# Reading the interface of a cupin minibinder

The target was a cupin type-2 domain-containing protein.

Target sequence: MDRETFEAELKRDGYDIQTNTTPGVKVNPEHSHPFDVRAMVVQGALTLTREGASRTYRAGETFTMPKGCLHSESYGPEGAVTLFGRKMS

Starting minibinder: SNAAKREARKLVREGKRLVEEGEKAIEAGDRERLRELYRKFISVINLAKDLHDYIKSIAEKNGDKSPDKFLKGLQGFINKFEGVAERIKKRLQ

Modelled complex:
Amino acid sequence: MDRETFEAELKRDGYDIQTNTTPGVKVNPEHSHPFDVRAMVVQGALTLTREGASRTYRAGETFTMPKGCLHSESYGPEGAVTLFGRKMS
Amino acid sequence: SNAAKREARKLVREGKRLVEEGEKAIEAGDRERLRELYRKFISVINLAKDLHDYIKSIAEKNGDKSPDKFLKGLQGFINKFEGVAERIKKRLQ
């Protein structure tokens, strides 16, 4: 999916959009948040782990994270640029 | 963004409890407990920053300065909590 289409869908659905840059190796330990997330990796890669399963997302790939869902994420040496939509329901 | 403020207040209350637990674990020299608490401190810091940025972004888009005092307080909490996390980290080195 291209970035412009994804951003348009986020705006349509009432998400607040912010871009995050992680420049290199980072680990965010397991947590949850009280807002729904829809995100797209724009550059680089990140790995999400939830319920014991891990998946790596690369440029052009999207994911969701419902509020209250326990997850962790990690970034390799290339880091990532990620476009996040957050919505407090 | 009243819902986000409510969640941030809950997080601050939990953070105060975690500081007390951290101080007890430091006095006891309980390294295993300190490792567990360190992970919790990092998770709280990250969520507080996410909530701060979310509230700030919504306010800026709406030209709304009403949450400025709240955001300043939340930033102060983040700074204090980072300081305690650093103390725990040094005990683990």

All structures and binding changes described here were predicted by computation, not observed in experiments.

## Helix 2 and the target's loops and strands

After Leu47Gln, the predicted affinity for the target was lower. The binder's Leu47, on helix 2, had rested against His33 and Pro34 in a target loop, and with glutamine there, no reliable binding arrangement emerged. In this setting, a polar amide may have been a poor substitute for leucine against those rings. The starting design remained the baseline.

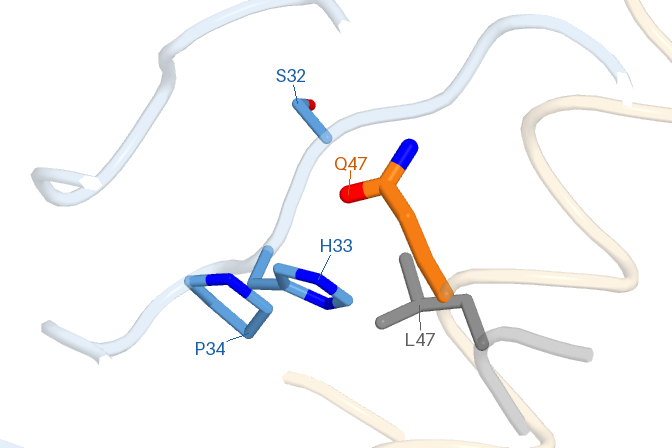
Leu47Gln beside target Ser32, His33 and Pro34, with the old side chain in gray, the new one in orange and target residues in blue. These views use one predicted model apiece and draw its polar contacts as dashes; a bond that most other predictions lack is treated as absent in the text.

Relative to the baseline, Tyr54Leu was predicted to favor complex formation. The binder's tyrosine had lain against target Asp16, Arg86 and Met88 and hydrogen-bonded to the Met88 backbone. Leucine kept the Asp16 and Met88 contacts but gave up Arg86 and the hydrogen bond, while binder Ile58 eased away from Asp16. Those losses do not explain a gain, though a smaller nonpolar side chain may have fitted more comfortably. This variant became the baseline.

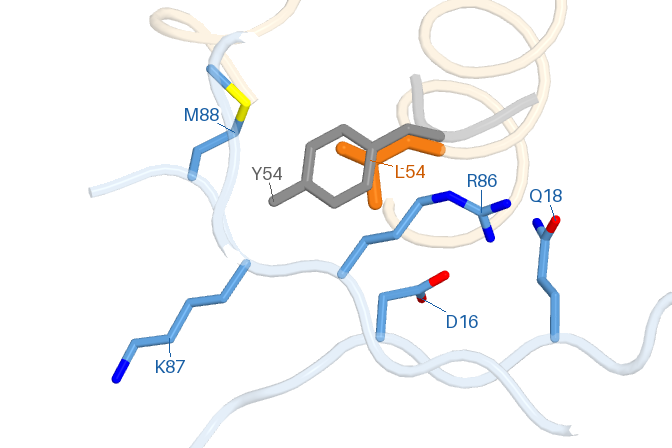
Tyr54Leu among target Asp16, Gln18, Arg86, Lys87 and Met88.

## Around the target's Met88 and Pro34

Introducing Ala3Glu left predicted binding about the same. Near the start of the binder's helix 1, alanine and glutamate both leaned on target Met88. The added charge found no partner, and the change was not kept.

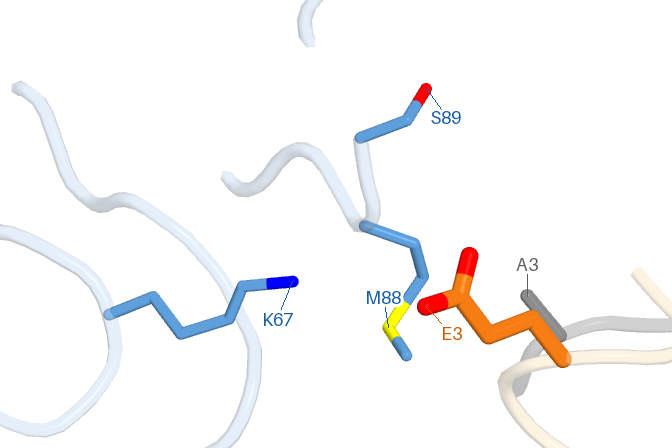
Ala3Glu with target Lys67, Met88 and Ser89.

The expected effect of Leu54Ala was much weaker binding. The binder's leucine had reached target Asp16 and Met88, whereas the alanine variant could not be placed with confidence. A lone methyl group was probably too short to cover that surface, suggesting a limit to how far this side chain could shrink. Leu54 stayed.

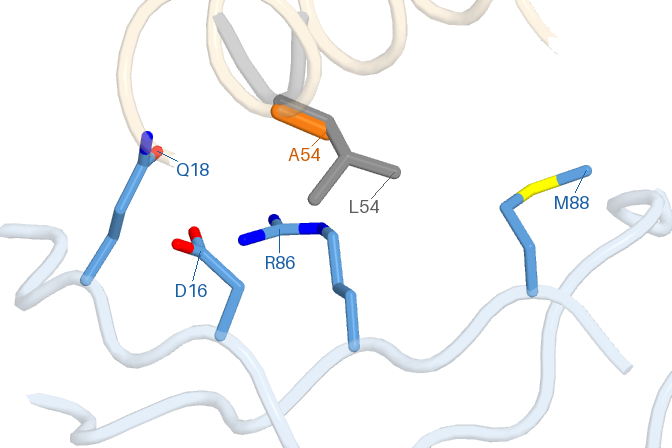
Leu54Ala laid onto the earlier design's pose, with target Asp16, Gln18, Arg86 and Met88.

Carrying Ala4Leu/Ile58Ser, the binder was predicted to attach far less firmly. Its Ala4 had sat against target Met88, and its Ile58 had only grazed target Asp16. The variant had no dependable bound structure. Crowding at position 4 or lost nonpolar surface at position 58 could have been responsible, but their effects could not be separated. Both changes were dropped.

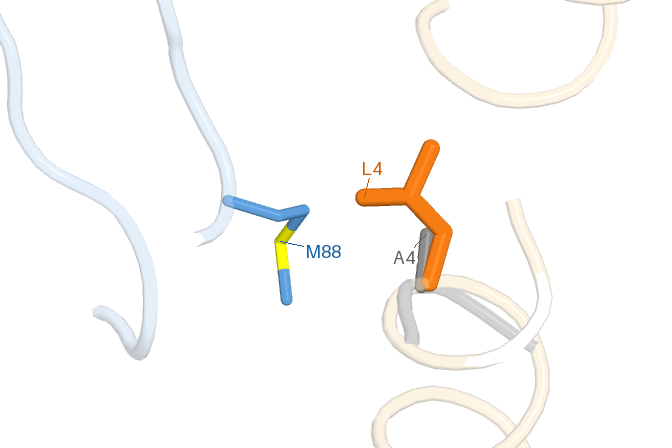
Ala4Leu near target Met88, with the variant laid onto the earlier design's pose.

After Ala3Arg, the computed affinity was essentially unchanged. Arginine preserved the binder's contact with target Met88 and also reached Ser89, hydrogen-bonding to its backbone. The cost of ordering a long, flexible side chain may have offset those additions. The baseline kept Ala3.

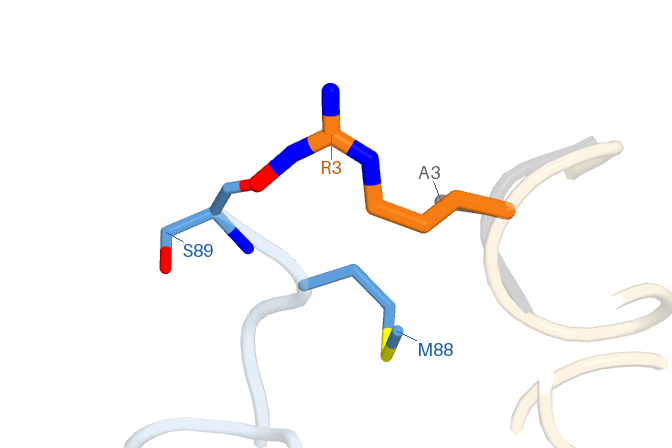
Ala3Arg alongside target Met88 and Ser89.

Relative to the baseline, Glu7Val was predicted to strongly disfavor complex formation. Glu7, on the binder's helix 1, had touched target Pro34, and valine left the binder's placement uncertain. Proline might seem to invite a nonpolar neighbor, but glutamate's reach or polarity may have mattered more, and valine is also less suited to helices. Glu7 was retained.

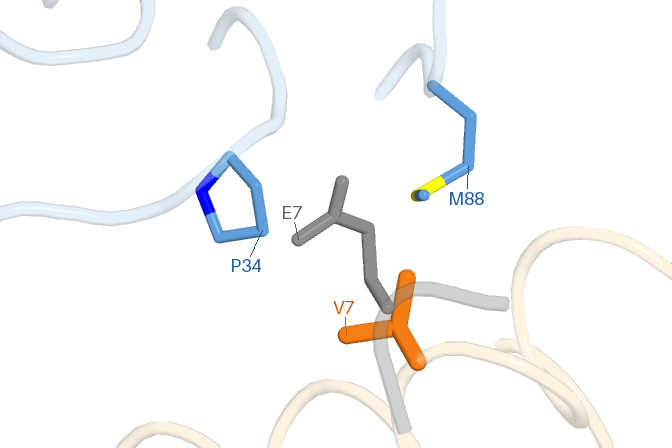
Glu7Val with target Pro34 and Met88.

Introducing Ala4Phe sharply lowered predicted binding. Where the binder's small alanine had met target Met88, the aromatic replacement yielded no convincing complex. Since this change came alone, it gave more direct support to the idea that position 4 had little room to spare. It was discarded.

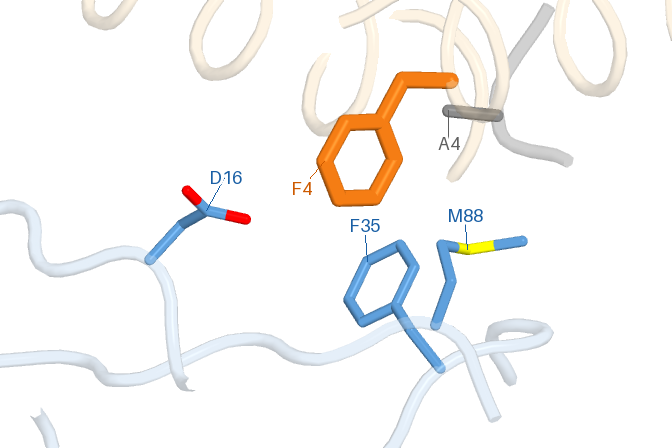
Ala4Phe near target Asp16, Phe35 and Met88.

## Helix 2 and the target's Asn28 to His31 stretch

The expected effect of Ile45Val was neither stronger nor weaker binding. Neither side chain made lasting contact with the target from this helix 2 position, so trimming a methyl group plausibly mattered little to the interface. The baseline kept isoleucine.

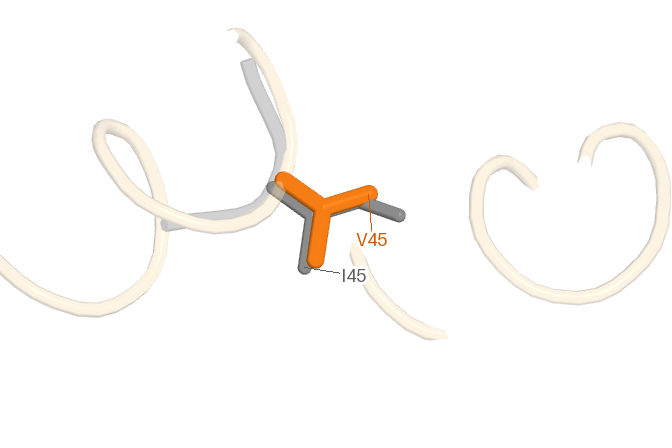
Ile45Val on the binder, with no target residue near enough to be drawn.

Carrying Ser43Asn, the binder was predicted to attach much more firmly. In the baseline, its serine had only brushed target Glu30 and His31. Asparagine settled against Pro29 and His31 and hydrogen-bonded to the Glu30 backbone, while binder Asn46 gained a hydrogen bond to target Asn28.

Elsewhere, binder Ala3 and Leu47 lost contact with target Met88 and His33, respectively, and a backbone hydrogen bond between binder Asp53 and target Gln18 disappeared. The longer amide apparently secured this stretch well enough to outweigh those losses. Asn43 joined Leu54 in the baseline.

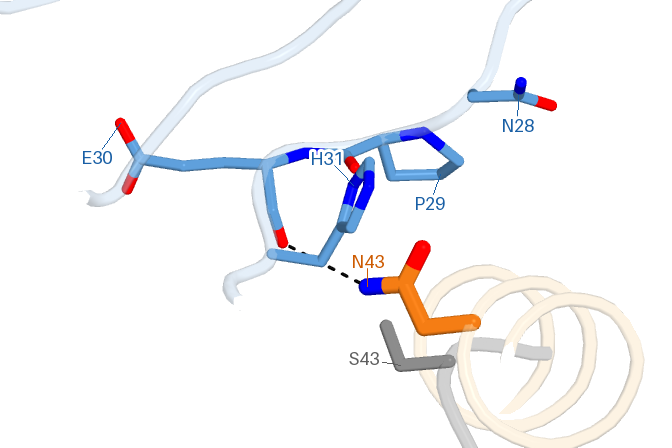
Ser43Asn beside target Asn28, Pro29, Glu30 and His31.

After Asn46Tyr, the modelled affinity was far lower. The change removed the binder amide that had hydrogen-bonded to target Asn28, and no trustworthy bound arrangement was found. Tyrosine can also form hydrogen bonds, but its hydroxyl sits beyond a bulky ring and probably could not reproduce that geometry. Asn46 stayed.

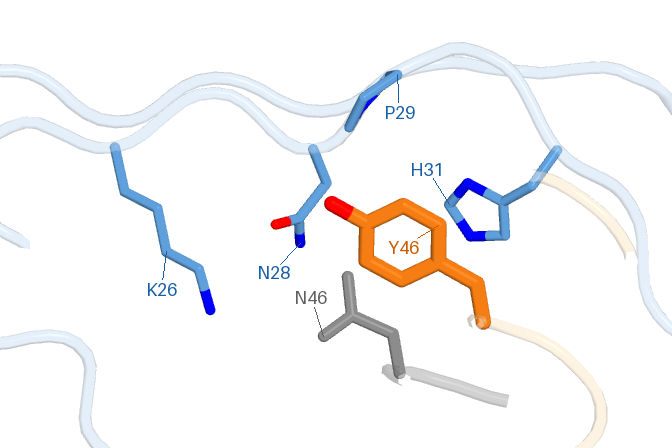
Asn46Tyr with target Lys26, Asn28, Pro29 and His31.

## Both helices at the Pro34 loop and Met88

Relative to the baseline, Glu7Leu was predicted to disfavor complex formation by a wide margin. The binder's glutamate had still rested on target Pro34, while the leucine variant had no well-defined position on the target. Leucine is comfortable in helices, so the loss of a charged, polar group looked a better explanation for both this result and valine's. The change was set aside.

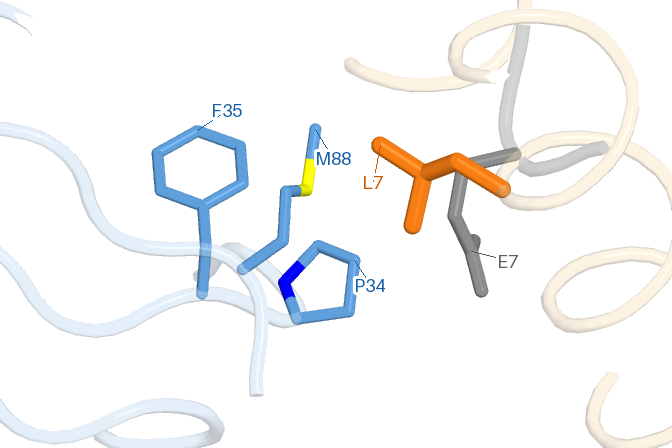
Glu7Leu near target Pro34, Phe35 and Met88.

Introducing Gly22Lys/Leu47Gln raised predicted binding. The binder's Leu47 had by now been lying against target Pro34 and Phe35. Glutamine kept Pro34 and added a hydrogen bond to Ser32. Binder Asp50 gained a hydrogen bond to target His33 and contact with Pro34, and binder Ala3 returned to target Met88. Meanwhile, binder Glu7 drew back from target Pro34, and binder Arg39 and Ile42 left target Pro29.

Position 22 had no consistent target contact before or after, although replacing glycine could have steadied helix 1. Leu47Gln alone had fared worse in the starting design, so the difference might reflect Lys22, the changes adopted in between, or both. Neither change could take sole credit, and both entered the baseline.

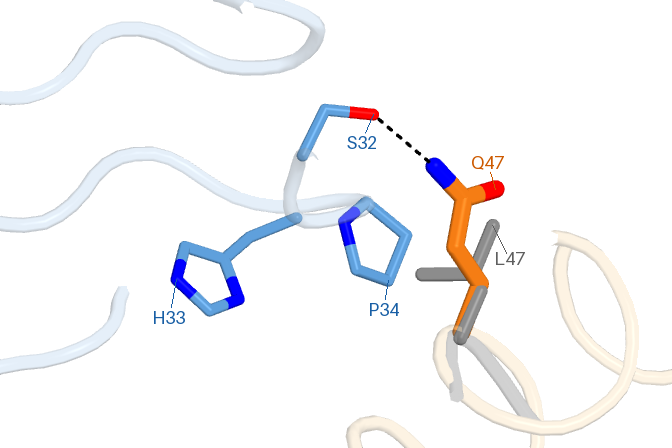
Leu47Gln with target Ser32, His33 and Pro34, with the old binder laid onto the new pose.

The expected effect of Ala4Gly was weaker binding. Without alanine's methyl group, binder position 4 scarcely reached target Met88. Binder Leu51 also lost target Pro34, and binder Lys10 came close to target Lys67, bringing like charges together. Glycine may have loosened the helix too. With phenylalanine apparently too large and glycine too small, Ala4 stayed.

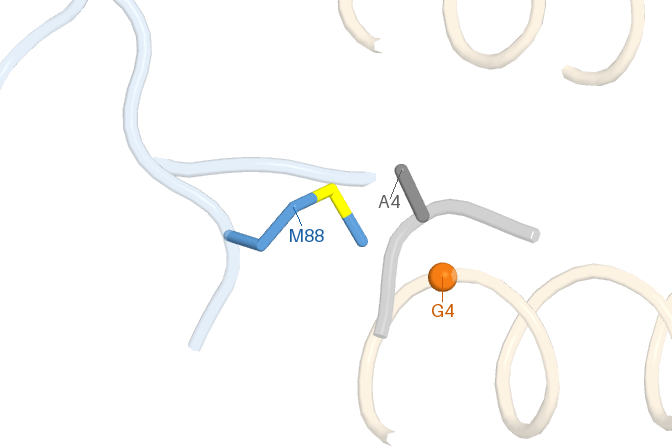
Ala4Gly next to target Met88.

Carrying Glu7Leu, this time on the baseline with Lys22 and Gln47, the binder was predicted to attach less firmly. Its glutamate had only skimmed target Pro34 and Met88, and leucine made fuller contact with both. However, binder Ala4 lost Met88 and binder Leu51 lost Pro34, suggesting that leucine won its place by displacing other residues. The baseline again kept Glu7.

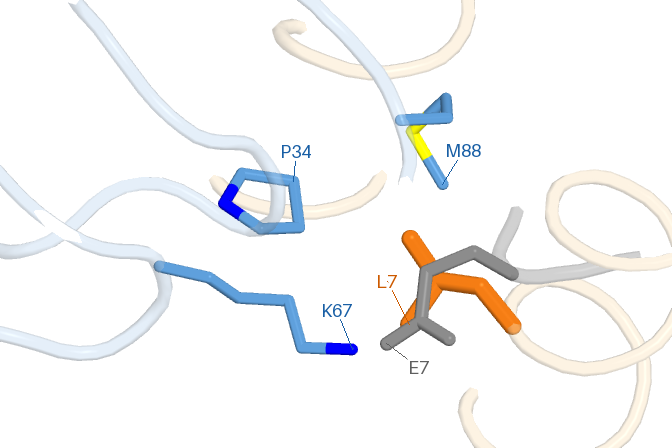
Glu7Leu among target Pro34, Lys67 and Met88.

After Asn43Asp, the predicted affinity was about the same. In this baseline, the binder's Asn43 made only a glancing contact with target Ser32, and the similarly shaped aspartate did likewise. The position seemed to have become peripheral enough to accept a negative charge. Asn43 was retained.

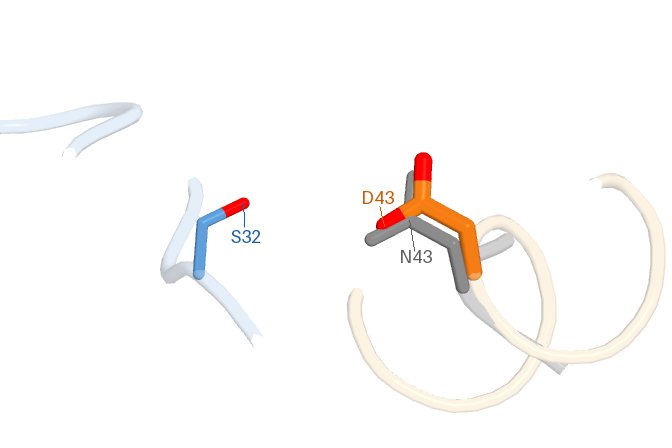
Asn43Asp beside target Ser32.

## The whole interface

The best design carried Gly22Lys/Ser43Asn/Leu47Gln/Tyr54Leu. Its predicted binding was far better than that of the starting design, and its interface was modelled with confidence.

Final sequence: SNAAKREARKLVREGKRLVEEKEKAIEAGDRERLRELYRKFINVINQAKDLHDLIKSIAEKNGDKSPDKFLKGLQGFINKFEGVAERIKKRLQ

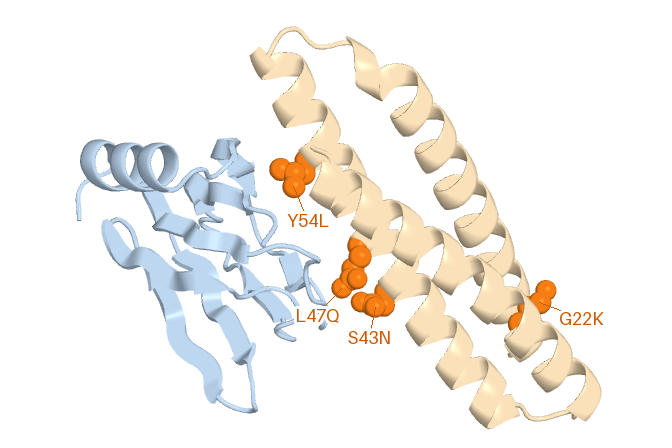
The final complex, with the target in pale blue, the binder in pale orange and side chains that differ from the start as orange spheres.

The predictions favored an interface carried mainly by helix 2, with a nonpolar center. Binder Leu51 covered target Pro34 and Met88, while binder Leu54 met target Asp16, Phe35, Arg86 and Met88. At position 54, medium-sized leucine was preferred to tyrosine and strongly preferred to alanine.

Polar side chains flanked that center. On one side, binder Gln47 and Asp50 hydrogen-bonded to target Ser32 and His33, respectively, though glutamine was favored only in a later design that also gained Lys22. On the other, binder Ser57 hydrogen-bonded to target Asp16 and Gln18, and binder Lys61 formed a salt bridge with Asp16 and a hydrogen bond to the target's Ile17 backbone. The binder's nonpolar Ile58 also rested against Asp16. Positions 50, 51, 57 and 61 were never varied, so their preferences can only be inferred from contacts.

Earlier in helix 2, the predictions favored asparagine over serine at position 43, with aspartate an equal alternative in the final setting. On helix 1, they favored a small alanine at position 4 against target Met88, while position 3 accepted either charge. They argued against glycine or a bulky residue at position 4, nonpolar replacements for Glu7, and a large aromatic ring in place of Asn46.